# Designing a minibinder against integration host factor subunit alpha

The surface this binder covered on integration host factor subunit alpha, part of a bacterial DNA-bending protein, was a hydrophobic stretch of helices and strands bordered by charged side chains. The 94-residue binder laid one strand and three helices against it. All structures and binding outcomes here were predicted from models of the complex, not measured.

Target: MTGTGRTVTRVDLCEAVYQKVGLSRTESSAFVELVLKEITDCLEKGETVKLSSFGSFLVRQKGQRIGRNPKTGTEVPISPRRVMVFKPSAILKQRINANGTASSMSSSANAAAGDKSESASGT

Starting binder: DDDDDDDDDDDFIIEVDINPNATSEQLRQALQSMFMKPLNIPLPANGGSIEEAVKIFLEVALEVILRRLKRGNFSASELAILIRLLKRLKKINN

In silico complex, binder last:
Amino acid sequence: MTGTGRTVTRVDLCEAVYQKVGLSRTESSAFVELVLKEITDCLEKGETVKLSSFGSFLVRQKGQRIGRNPKTGTEVPISPRRVMVFKPSAILKQRINANGTASSMSSSANAAAGDKSESASGT
Amino acid sequence: DDDDDDDDDDDFIIEVDINPNATSEQLRQALQSMFMKPLNIPLPANGGSIEEAVKIFLEVALEVILRRLKRGNFSASELAILIRLLKRLKKINN
Repeated sequence: MTGTGRTVTRVDLCEAVYQKVGLSRTESSAFVELVLKEITDCLEKGETVKLSSFGSFLVRQKGQRIGRNPKTGTEVPISPRRVMVFKPSAILKQRINANGTASSMSSSANAAAGDKSESASGT
Repeated sequence: DDDDDDDDDDDFIIEVDINPNATSEQLRQALQSMFMKPLNIPLPANGGSIEEAVKIFLEVALEVILRRLKRGNFSASELAILIRLLKRLKKINN
């Protein structure tokens, strides 16, 4: 269960930093942590973090509200809370689509042709 | 119809509820989870490469380092590390 097969992990990022940037393994781990910490520090202050090639991280405040249970009609208070939100940039969305989505769909369409007439006789 | 406002750019939006009493550690863990999820989208079904996820991360890292440099407030040793990282990242990214 600890193996994750094809999932990119933090360790994969650290290894890539080690090999491509040329930091030590300890420095590479600290660097990945630094990236995350800078974003967290900004969000704790209530700032939006906009990363043009990736997306925006923000914290939204949801105030107390009075909801109504549609089943009973009873008013129910909704507690204030915070929501951390990530919105991907258009650049990131294009990279995701270019990497895989269109190919997958094409393969599916080709497999279905012509099978109906044969299976009708296979009793 | 067009005015529903719910369909605006909603692909891959990630939301995580934060406990009002959340510590900085809990926020960091939530952020790490949100940060890693988009990096994994290129890989799942078609065998996308870790190499693409790494390229995305290094571009993000460059922007984050530049943002941190503008904020200031670091030790001399931190500054030296950040400058070295910036130089290496610029060469890798162009």

Each design added substitutions to the running best, initially the starting binder. Residues belong to the binder unless marked as the target's.

## Design 1: F35V, I65L, R68Y

With these substitutions, predicted binding held steady versus the running best. In helix 1, V35 traded phenylalanine's contacts with target L36 and F54 for target I39 and F57. In helix 2, L65 let go of target F31, and Y68 replaced a salt bridge to target E38 with packing against target L34 and E38. New packing may have offset the losses. Nothing was carried forward.

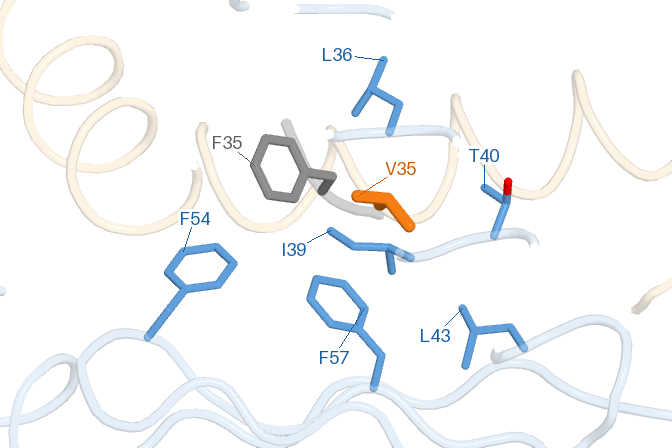
F35V near target L36, I39, F54 and F57, with the old side chain gray, the new one orange and target residues blue. Each close-up shows one of several predicted models, with close polar atoms joined by dashes; a bond that most other predictions lack is treated as absent in the text.

## Design 2: P20D, L27Q, I56Q

With these applied, binding was presumably reduced sharply, and no reliable complex emerged. Loop residue P20 had only grazed the target, but L27 had rested against target E44, and I56 against target F54 and R95. Making those hydrophobic positions polar may have been costly, though no single substitution could be blamed.

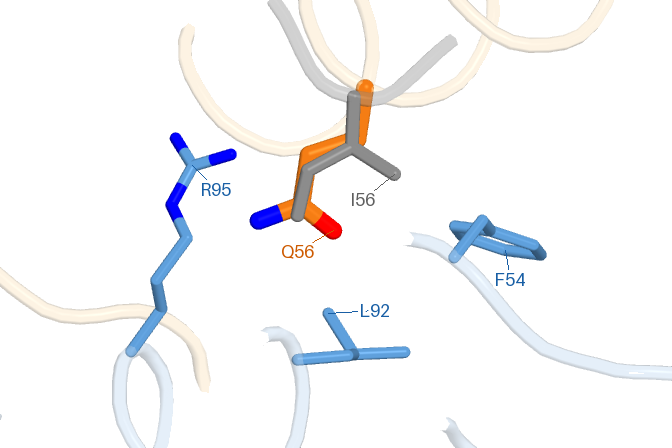
I56Q beside target F54, L92 and R95.

## Design 3: R28F, N40T, P42I

Predicted binding strength for this variant was higher than for the running best. F28 gave up arginine's salt bridge to target E33 but lay across target E33, L36, K37 and T40, whose carbon-rich portions can suit an aromatic ring. T40 kept the hydrogen bond to target V8's backbone, and I42 gained a backbone hydrogen bond to target N99. The credit could not be divided, and all three were carried forward.

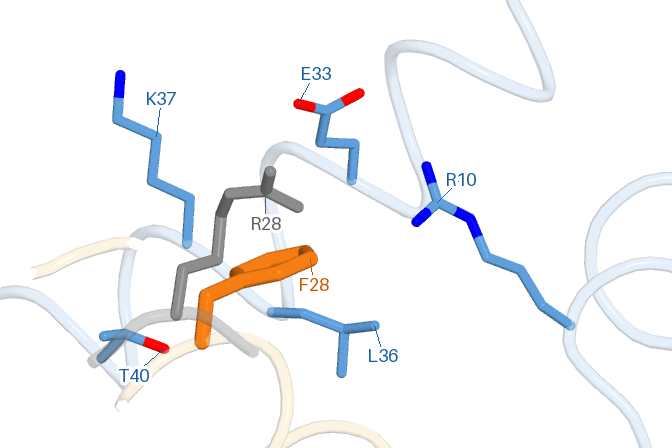
R28F beside target E33, L36, K37 and T40.

## Design 4: M34S, F35Q, A61K

These presumably made the binder far inferior to the running best, and its placement could not be trusted. M34 had contacted target F57 and M84 through F86, F35 target L36, I39, F54 and F57, and A61 target F31 and V35. Polar or charged replacements probably fitted these greasy sites poorly.

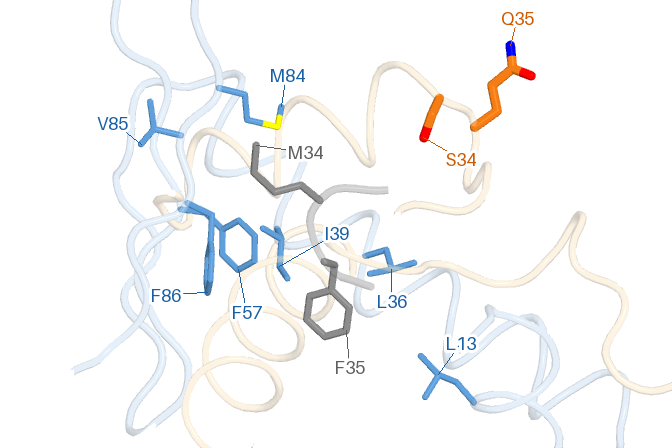
F35Q and M34S, laid onto the earlier design's pose, near target L36, I39, F57, M84 and F86.

## Design 5: L31Q, P38T, S75T

Relative to the running best, this was predicted to be an equivalent binder and was not kept. Q31 retained target I39 and M84 but lost target L36 and F57, so this hydrophobic site apparently tolerated a neutral polar residue. T38 preserved proline's contacts with target F54 and F86, while loop position 75 stayed off the interface.

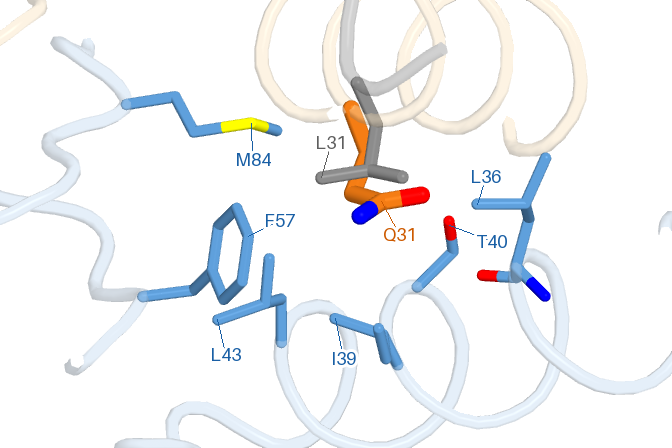
L31Q among target L36, I39, F57 and M84.

## Design 6: I13T, I14V, S49N

Modelled binding held steady, leaving the running best unchanged. T13 lost isoleucine's packing against target K87, and loop position 49 had no lasting contact either way. In the strand, V14 kept both its backbone hydrogen bond and its packing with target F86, suggesting a smaller hydrophobe sufficed.

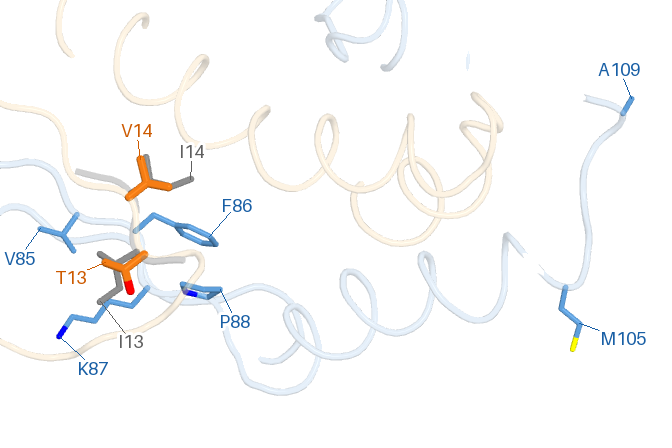
I14V and I13T beside target V85, F86, K87 and P88.

## Design 7: F35V, S49M, E63L

With these applied, binding was presumably maintained, and none was kept. V35 still reached target L36 and F57, again suggesting that position 35 needed no ring. M49 stayed clear of the target. L63 remained against target L51 but lost glutamate's hydrogen bonds to target S52, which therefore seemed dispensable here.

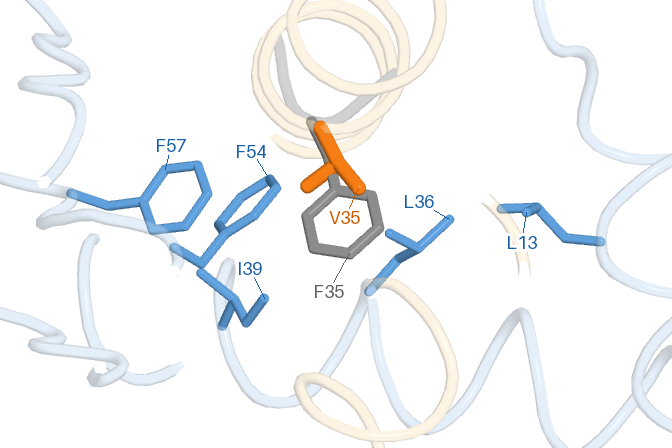
F35V among target L13, L36, I39, F54 and F57.

## Design 8: M34F, K37W, R67W

Predicted binding strength was lower than for the running best. F34 touched the same residues as methionine, and W37 found no lasting partner. W67 exchanged a salt bridge with target E47 for contact with target C42, while I14 slipped off the side chain of target F86. The lost charge pair or crowding by the rigid F34 ring might explain the drop.

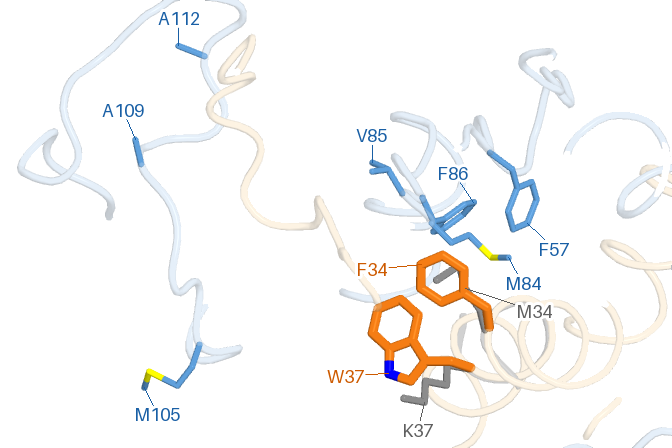
M34F and K37W, with target F57, M84, V85 and F86.

## Design 9: I13T, E15T, I41K

These presumably left the binder on par with the running best, which stayed in place. T13 again only brushed the target. T15, a good strand former, preserved contact with target V83 and V85. K41 lost target M105 but still met target I96, perhaps through its aliphatic stem.

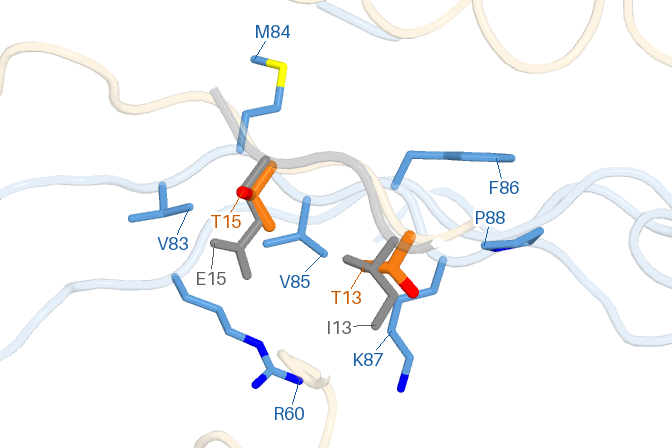
E15T and I13T along target V83 through P88.

## Design 10: I13T, I50Q, I81L

This was computed to be an equivalent binder to the running best and was set aside. T13 loosened from target K87 and Q50 from target D12, while position 81 in helix 3 made no lasting contact before or after. These peripheral positions apparently contributed little.

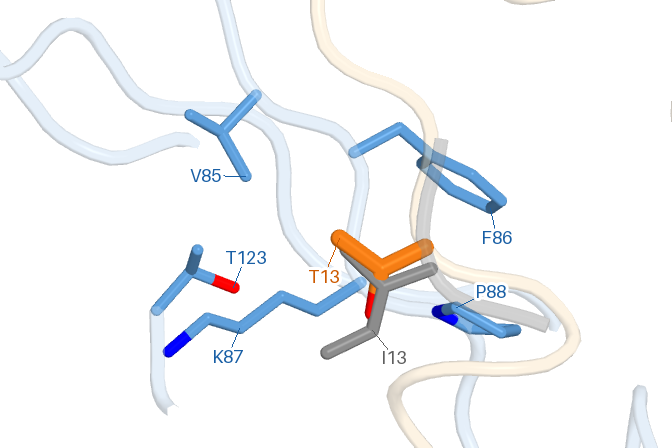
I13T near target V85, F86, K87 and P88.

## Design 11: I14T, S24I, A61K

Predicted binding deteriorated greatly versus the running best. T14 kept its backbone hydrogen bond to target F86 but lost the packing that valine had preserved. I24 swapped a hydrogen bond to target E44 for contact with target T40 and E44. K61 put a long, charged side chain against hydrophobic target F31 and V35. Its presence in the heavy loss of design 4 too made it a leading suspect, though it was never tested alone.

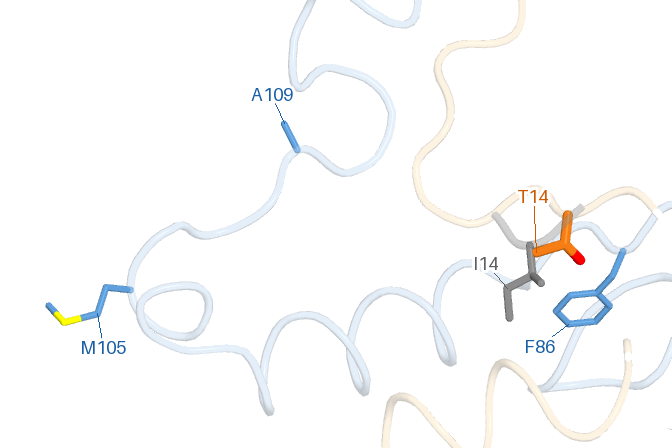
I14T with target F86, M105 and A109.

## Design 12: F12P, L43A, I83R

With these applied, binding was presumably maintained, and the running best stood. F12 had reached target P88, K93, I96, N97 and A102, whereas proline kept only target K93. A43 largely withdrew from target R6 and V8, and R83 stayed off the interface. D6 gained a salt bridge to target R60, but the contacts did not clearly explain why losing so much packing cost so little.

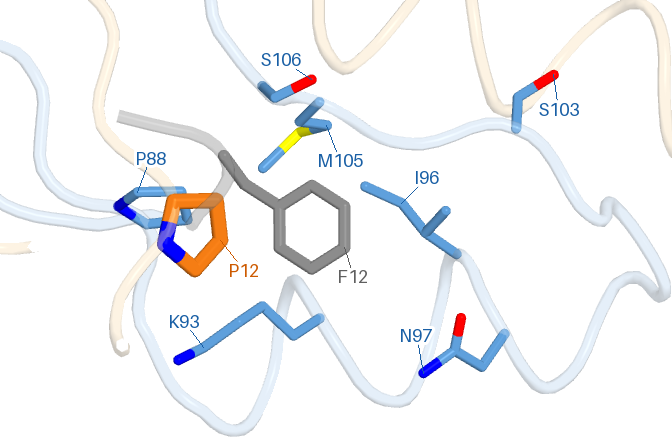
F12P near target P88, K93, I96 and N97.

## Design 13: L43R, I81L, R88Q

Modelled binding strength seemed level with the running best, so these were dropped. R43 hydrogen-bonded to the backbone of target R6 but brought two positive charges close, effects that may have cancelled. L81 now reached target E27, A30 and F31, and Q88 kept arginine's contact with target V21.

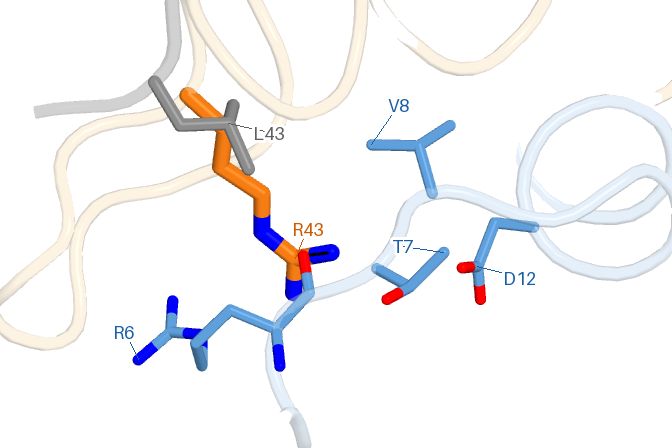
L43R beside target R6, T7, V8 and D12.

## Design 14: F28L, F57Y, E63F

These presumably made the binder inferior to the running best. L28 kept target L36 and K37 but lost target E33 and T40. Y57 retained target L13, V32 and V35, adding a hydroxyl to nonpolar surroundings. F63 lost the hydrogen bonds to target S52, as L63 had without apparent penalty. Reduced coverage at 28, the hydroxyl or the bulk of F63 therefore seemed likelier causes.

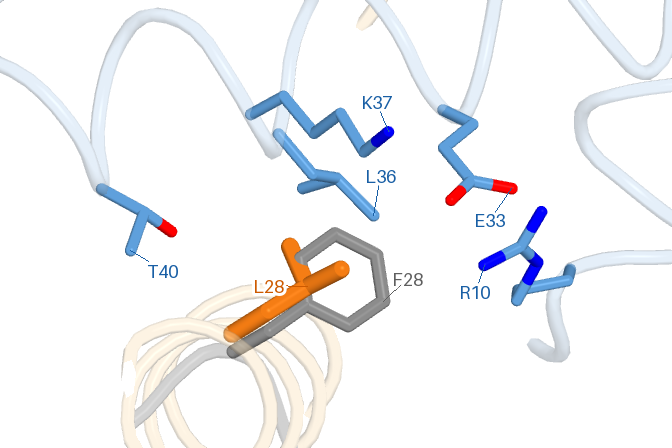
F28L beside target E33, L36, K37 and T40.

## Design 15: D9L, L39A, R71K

Relative to the running best, this was predicted to be a poorer binder. Position 9 still only skimmed target K93, and K71 preserved the salt bridge to target E38. The clearest change was in helix 1, where A39 no longer reached target L13 and F54, possibly leaving a hydrophobic gap.

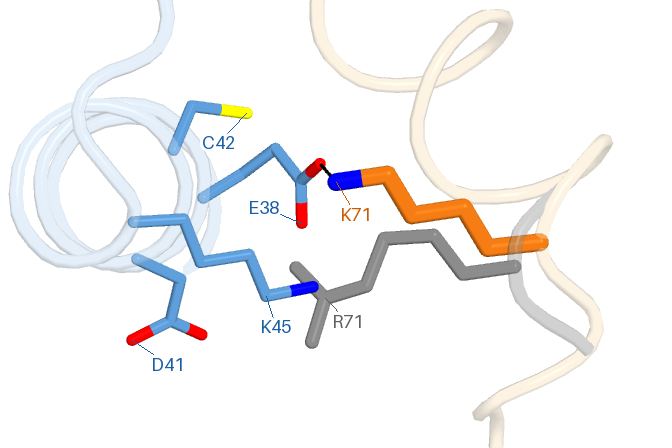
R71K near target E38, D41, C42 and K45.

## Design 16: I18L, P20A, L85A

Predicted binding improved over the running best, and all three were kept. L18 preserved the backbone hydrogen bond to target R82 and the packing against target R82 and M84. A20 settled against target P80, which proline had only grazed, and A85 still touched target F31. Elsewhere F35 gained target L13, and R84 target L23. The binder may have seated better, but these modest shifts singled out no cause.

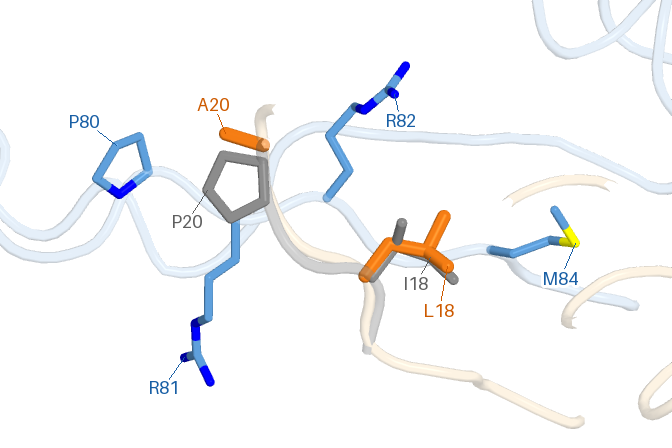
I18L and P20A beside target P80, R81, R82 and M84.

## What this target wants from a binder

Design 16 was the overall best. It carried I18L, P20A, R28F, N40T, P42I and L85A and was predicted to bind better than the starting binder, with a confidently modelled interface.

Final binder: DDDDDDDDDDDFIIEVDLNANATSEQLFQALQSMFMKPLTIILPANGGSIEEAVKIFLEVALEVILRRLKRGNFSASELAILIRALKRLKKINN

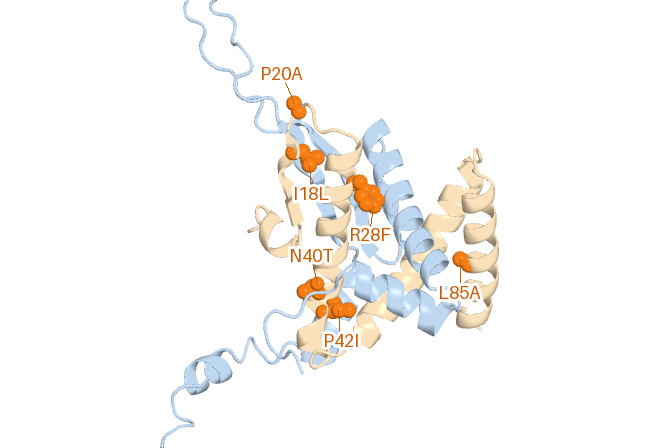
The final complex, with the target pale blue, the binder pale orange and side chains differing from the start as orange spheres.

The predictions favored a strand paired through positions 14, 16 and 18 with target F86, M84 and R82, with aliphatic side chains at 14 and 18. In helix 1 they favored a broad aromatic at 28, methionine at 34, a hydrophobe at 35 and leucine at 39. In helix 2 they favored hydrophobic I56 and F57, a small residue at 61 facing target F31, and positive charges at 67 and 71 near target E47 and E38. Positions 12, 13, 43, 49 and 81 appeared permissive.

Since substitutions always came in groups, the warnings are inferences. The predictions most disfavored lysine at 61 and several polar replacements at once in the hydrophobic contacts. They also argued against shrinking 28 or 39 and against putting bulky rings at 34 or 67.